# Side-chain swaps in a minibinder against an EFTu/EF1A C-terminal domain protein

The target is a translation elongation factor EFTu/EF1A C-terminal domain-containing protein from Bacillota.

Target sequence: MYPDIKARIKLNESRKGPVYSGYRPAHKIKNNYLTTGQHQYIGTDKLMPGEETLGTITFISPEHYPQTLTVGQRIEFSEGRTIVGEALVIDIYNELLKKNSSNQAKN

Starting binder sequence: SELENAREGIRAVERYYAELLEEQAEINRRFAGEGSPEAEQAREDISNALANAEVIRSLLEERRERLEAEEAAAQ

Folding the sequences together gives this model.
Amino acid sequence: MYPDIKARIKLNESRKGPVYSGYRPAHKIKNNYLTTGQHQYIGTDKLMPGEETLGTITFISPEHYPQTLTVGQRIEFSEGRTIVGEALVIDIYNELLKKNSSNQAKN
Amino acid sequence: SELENAREGIRAVERYYAELLEEQAEINRRFAGEGSPEAEQAREDISNALANAEVIRSLLEERRERLEAEEAAAQ
Repeated sequence: MYPDIKARIKLNESRKGPVYSGYRPAHKIKNNYLTTGQHQYIGTDKLMPGEETLGTITFISPEHYPQTLTVGQRIEFSEGRTIVGEALVIDIYNELLKKNSSNQAKN
Repeated sequence: SELENAREGIRAVERYYAELLEEQAEINRRFAGEGSPEAEQAREDISNALANAEVIRSLLEERRERLEAEEAAAQ
């Protein structure tokens, strides 16, 4: 399994307890669209509330939201409807998910 | 279209949910009757994954219903 992105992943202090590699929260990949992504943390097996670490994220169906991501973008992730953290996109390995220059134009 | 996107998203999450149910069954077989920290974490992780997938499906269903209503009203 190849990851879709590399990200700096932060877990909110308000979440009760740590999460571990394999964690599969919902990600707000674009406005009004949530999708499951699986986390793999780099250099550690767990992420404590309030901590951040480098990791990768693999989404379940990237073909349904192509060209949605740019480096530097922040993606909220949630358990149910409760936002429990965010991922700052550092690198996009799956080219399908990259916004390109023509699609990134403001107008 | 946004409506086609919502419908495809629902099918994708339903397939994933079926995969999660199979994983849950495997976890239950692997750790049958076991109360170890490893067993409890595996059960919690799959339960959370299932719950999150259900929320995603529910939101996509709401989105699909809204888009269908908007399309009908425009006719």

All structures and binding outcomes here are computed predictions, not measurements.

## Round 1

The binder takes A to I at position 12 and L to Q at position 59, and predicted binding is much stronger. On helix 1, A12 only grazes target S61 and H64, whereas the larger I12 rests against target I60 and S61. On helix 2, Q59 keeps leucine's contact with target L34 but loses R81. Binder N5 also gains a hydrogen bond to the target H64 backbone. Both swaps are carried forward, their separate effects unresolved.

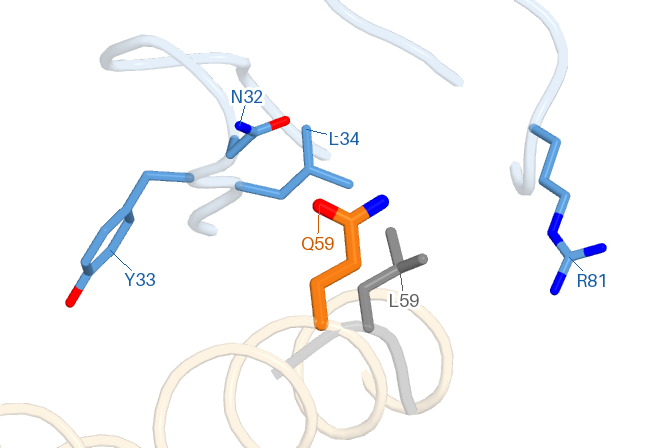
L to Q at position 59, with the old side chain gray, the new one orange and target N32, Y33, L34 and R81 blue. Each close-up shows one of several predicted models, with close polar atoms joined by dashes; the discussion ignores those that don't recur across predictions.

## Round 2

Swapping E to F at position 23 and L to V at position 60 is predicted to be highly deleterious. E23 forms a salt bridge with target R24, and L60 lies against target Y33. The variant cannot be placed reliably, perhaps because it lacks the charge, the longer side chain or both.

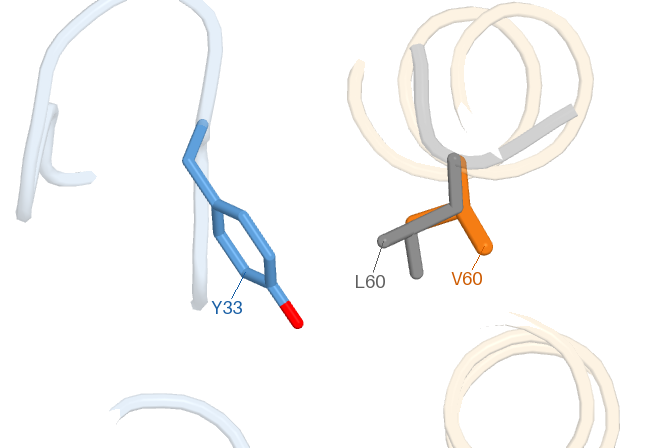
L to V at position 60 beside target Y33, with the variant overlaid on the earlier pose.

## Round 3

With Y to K at position 16 and R to L at position 63, predicted affinity decreases sharply. The Y16 ring covers target T36 and I60, while R63 touches target Y33 near the like-charged K30. No dependable complex emerges, so any relief of repulsion appears to be outweighed.

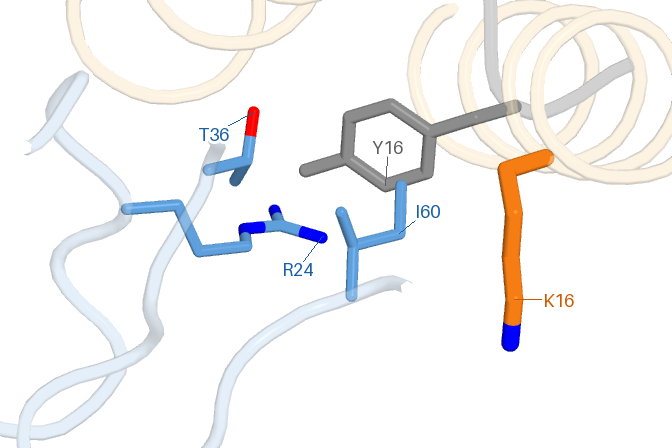
Y to K at position 16, with target R24, T36 and I60.

## Round 4

E to R at position 8 and Q to L at position 59 make the design far less likely to bind, by the model. E8 leans on target H64, but R8 merely brushes target E63. L59 still meets target L34, while binder I12 and N52 lose target I60 and P25, respectively. Neither swap can be blamed alone.

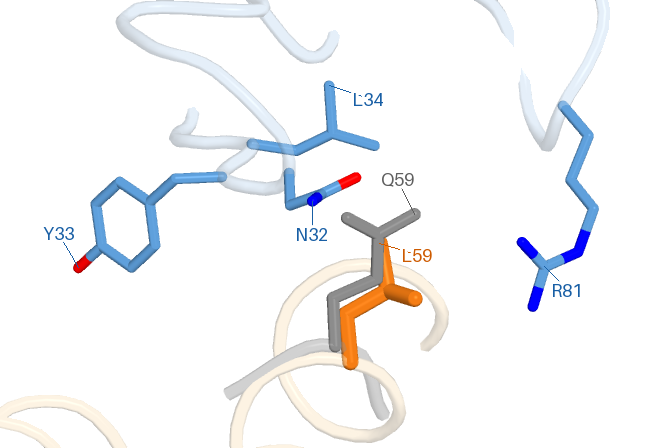
Q to L at position 59, near target N32, Y33, L34 and R81.

## Round 5

N to F at position 5, paired with Q to L at position 59, is predicted to be beneficial. N5 reaches only target H64, whereas F5 spreads across target K30, Y33 and H64 and hydrogen-bonds to H64 through its backbone. L59 has only a faint contact with target L34. The broad aromatic surface plausibly drives the gain, though it is not tested alone. Both swaps enter the best design so far.

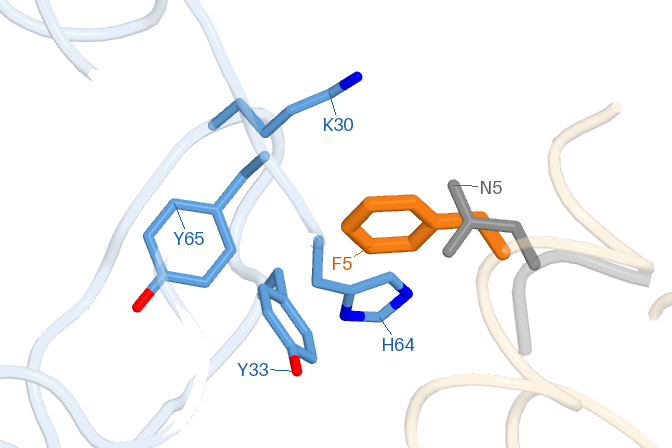
N to F at position 5 among target K30, Y33, H64 and Y65, with the old binder overlaid on the new pose.

## Round 6

Predicted binding is much weaker after F to A at position 5. Alanine makes no lasting contact where the ring engages target K30, Y33 and H64, suggesting that a methyl group is too small for this site.

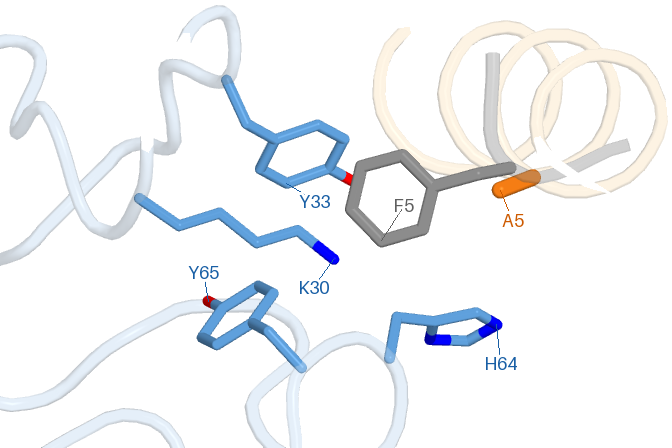
F to A at position 5, with target K30, Y33, H64 and Y65.

## Round 7

N to F at position 52 and R to F at position 63 are together predicted to be very harmful. From helix 2, N52 and R63 hydrogen-bond to the target backbone at G80 and N32, respectively. Phenyl rings cannot replace those bonds. Neither finds a stable contact, and the binder sits differently.

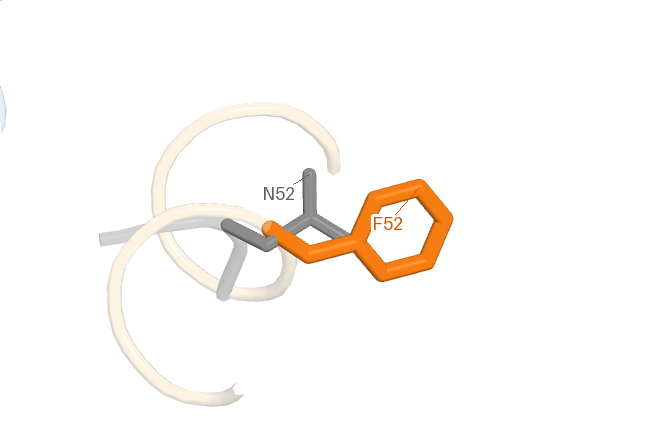
N to F at position 52, with the old binder overlaid on the new pose and no target residue near enough to draw.

## Round 8

I to K at position 12 greatly decreases predicted affinity. I12 nestles against target S61 and H64, and with lysine the model finds no convincing arrangement. Burying a charge here is probably costly.

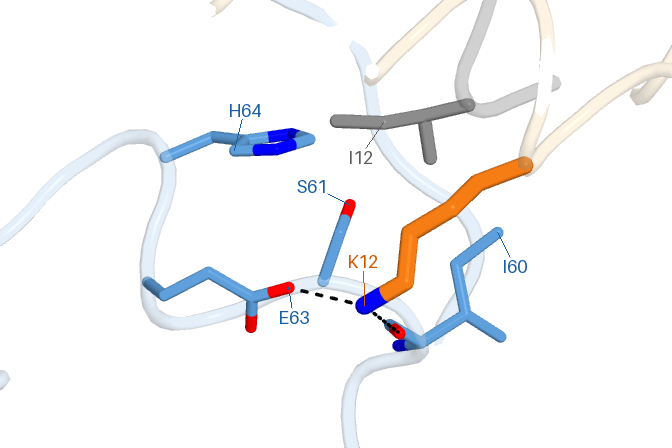
I to K at position 12, beside target I60, S61, E63 and H64.

## Round 9

After D to E at position 45 and L to K at position 60, predicted binding is weaker. D45 skims target S21 and R24, while E45 has no consistent partner. K60 only brushes target Y33 and L34, and may suit the Y33 ring less well than nonpolar leucine does.

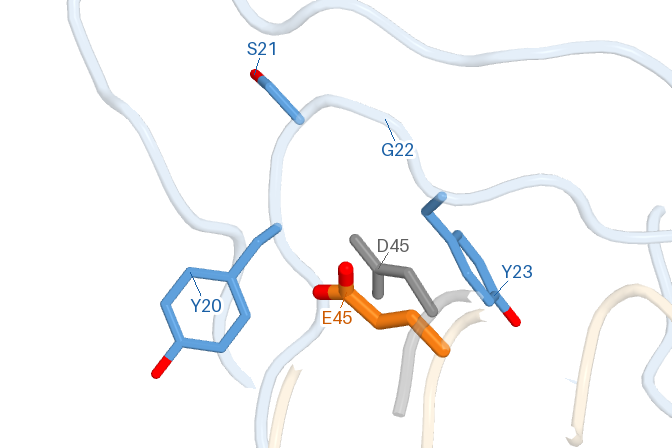
D to E at position 45, near target Y20, S21, G22 and Y23.

## Round 10

Combining F to E at position 5 with V to S at position 55 is predicted to be deleterious. E5 forms a salt bridge with target K30 and retains Y33, but gives up H64. The smaller S55 hardly reaches target G80, against which valine sits, and binder N52 loses its hydrogen bond there.

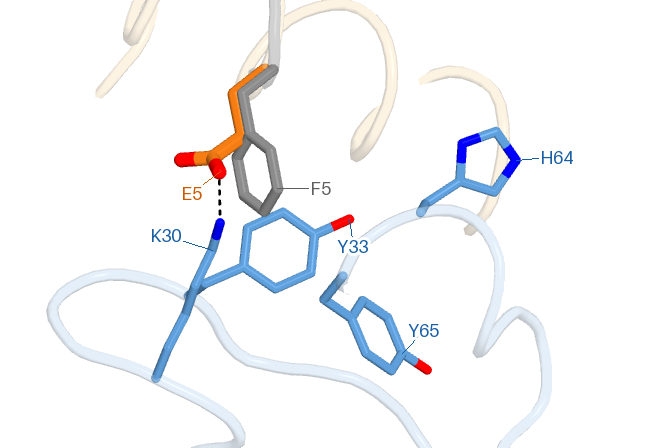
F to E at position 5, with target K30, Y33, H64 and Y65.

## Round 11

Y to H at position 16 with I to E at position 46 is predicted to be roughly neutral. H16 keeps target I60 but loses T36, while E46 turns a glancing contact with target R24 into a salt bridge. The effects may cancel, or both may be small. Neither swap is kept.

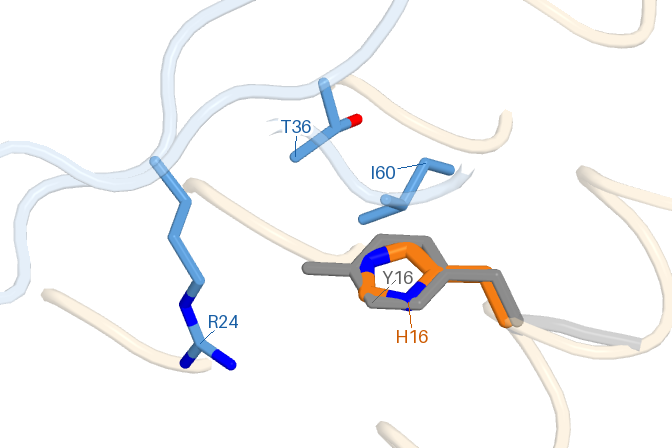
Y to H at position 16, beside target R24, T36 and I60.

## Round 12

By the model, G to Q at position 9 and L to E at position 20 leave the design less likely to bind. Both original residues scarcely meet the target. Q9 hydrogen-bonds to target Y65 and E20 pairs with target R24, but binder F5 loses its hydrogen bond to target H64 and binder E23 its bridge to R24. The new interactions seem to displace existing ones.

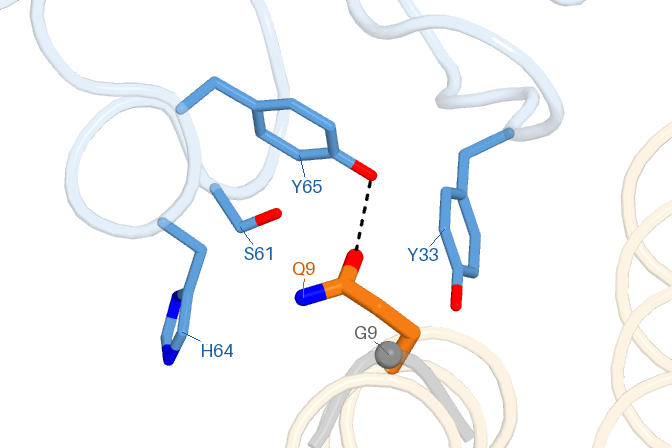
G to Q at position 9, among target Y33, S61, H64 and Y65.

## Round 13

N to F at position 52, on its own, makes predicted binding far weaker. The amide that bonds to the target G80 backbone is gone, and no reliable complex is found. This site likely needs a compact polar group.

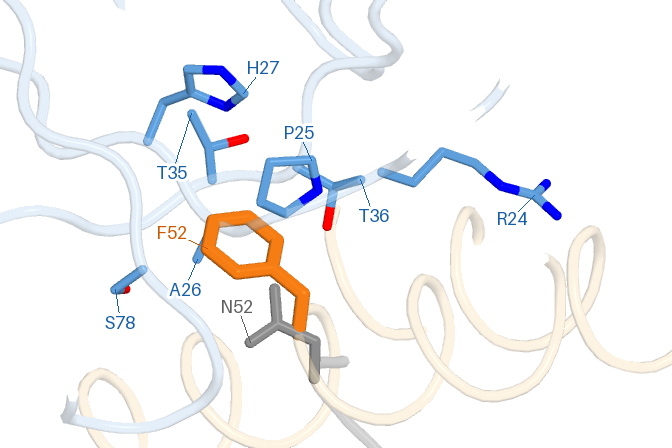
N to F at position 52, overlaid on the earlier pose, with target residues including R24, P25 and A26.

## Round 14

Predicted affinity decreases with F to I at position 5 and R to Y at position 63. I5 holds target Y33 and H64 but misses K30. Y63 lies against target N32 and Y33 without arginine's hydrogen bond to the N32 backbone. Contacts gained by binder G9 and L59 apparently do not compensate.

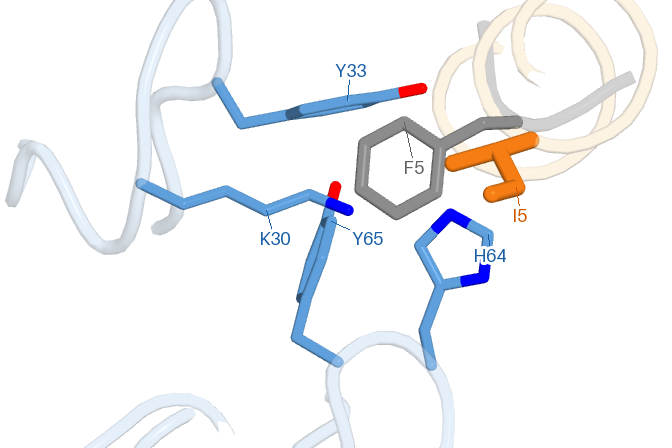
F to I at position 5, with target K30, Y33, H64 and Y65.

## Round 15

F to E at position 5 plus N to W at position 52 is predicted to be severely harmful. The variant lacks both the ring against target K30, Y33 and H64 and the amide bonded to target G80, and its placement is uncertain.

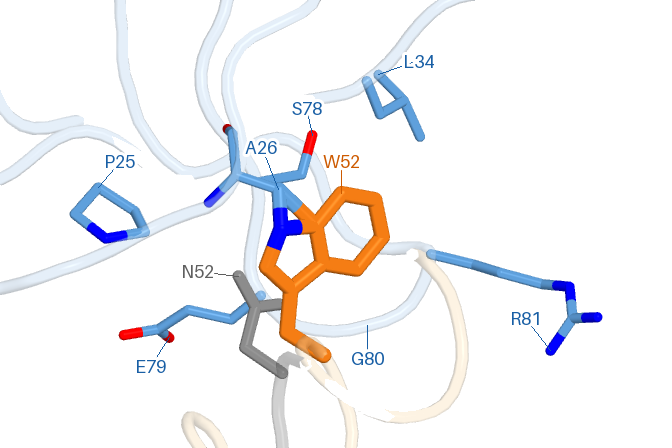
N to W at position 52, near target residues including P25, A26 and G80.

## Round 16

With only F to E at position 5, predicted binding is much weaker. E5 again bridges to target K30 and touches Y33, which seems a poor exchange for the ring and its hold on target H64. The contacts do not explain why the loss is milder in round 10.

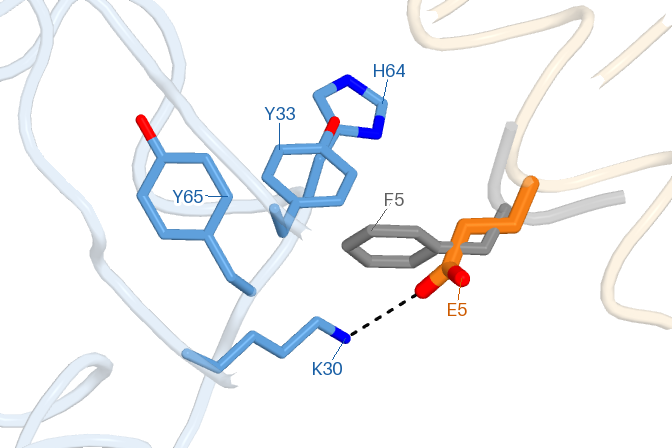
F to E at position 5, beside target K30, Y33, H64 and Y65.

## Round 17

E to D at position 23 decreases predicted affinity. The charge is unchanged, but the salt bridge with target R24 fades to a marginal contact, probably because aspartate is a methylene shorter. Binder G9 gains a backbone hydrogen bond to target H64 without offsetting the loss.

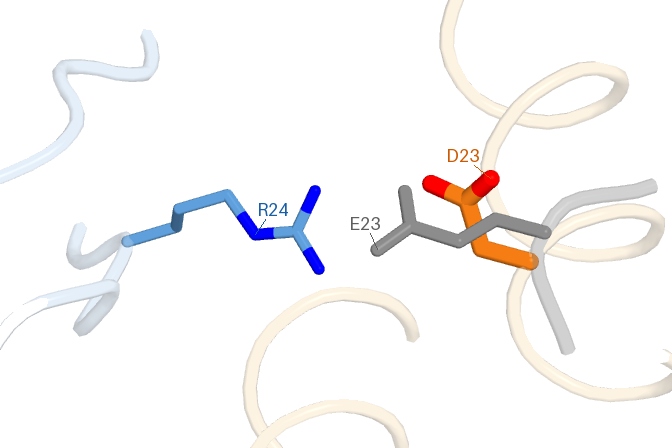
E to D at position 23, with target R24.

## Round 18

F to D at position 5 and I to V at position 12 make binding far less likely, by the model. Both shrink side chains that adjoin target H64, and the first adds a charge. Without a trustworthy complex or separate tests, their shares are unknown.

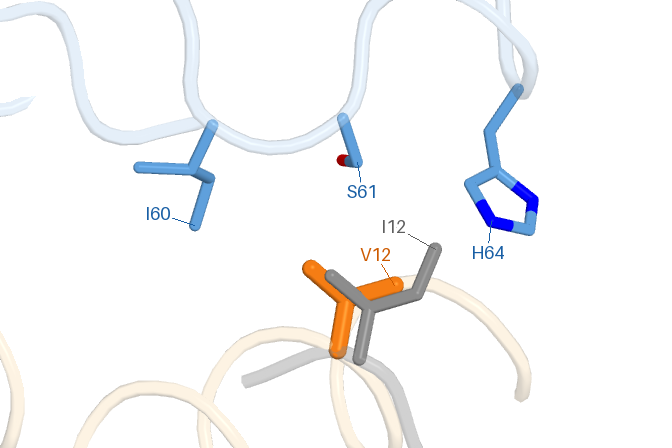
I to V at position 12, near target I60, S61 and H64.

## Round 19

L to Q at position 59 is predicted to be helpful. Leucine only grazes target L34, whereas glutamine rests against it and hydrogen-bonds to the target backbone at N32 and L34, which likely explains the gain. Binder F5 now also reaches target Y65, and binder E2 and G9 hydrogen-bond to target Y33 and H64, respectively. The swap is kept.

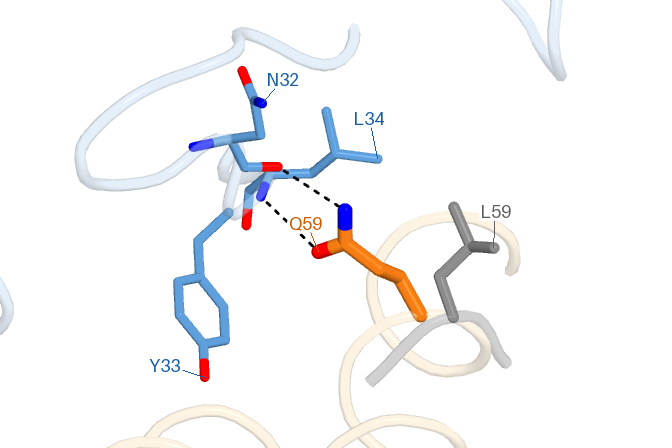
L to Q at position 59, with target N32, Y33 and L34.

## The final design

The round 19 design is the best overall, with much stronger predicted binding than the start and a confidently modelled interface. It carries N to F at position 5, A to I at position 12 and L to Q at position 59.

Final binder sequence: SELEFAREGIRIVERYYAELLEEQAEINRRFAGEGSPEAEQAREDISNALANAEVIRSQLEERRERLEAEEAAAQ

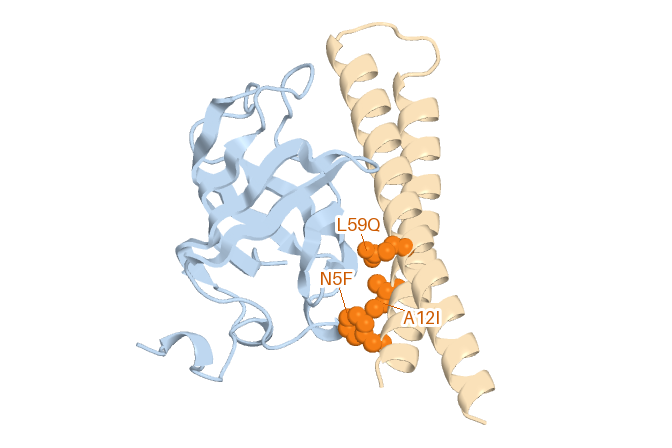
The final complex, with the target pale blue, the binder pale orange and side chains that differ from the start as orange spheres.

## What the target wants

On binder helix 1, the predictions favor an aromatic ring at position 5, spanning target K30, Y33, H64 and Y65, and a nonpolar isoleucine at position 12, against target I60, S61 and H64. At position 23 they favor an acid long enough to reach target R24.

On helix 2, they favor amides that bond to the target backbone: asparagine at position 52 and glutamine at position 59. Between these, binder I56 contacts target A26, L34, T35 and T36, although it is never varied. Binder E8, Y16, L60 and R63 also line the interface, but are tested only in paired swaps.

The predictions argue against a small or acidic residue at position 5, lysine at 12, a shorter acid at 23 and a bulky ring at 52. They also give no reason to add salt bridges at the expense of existing contacts.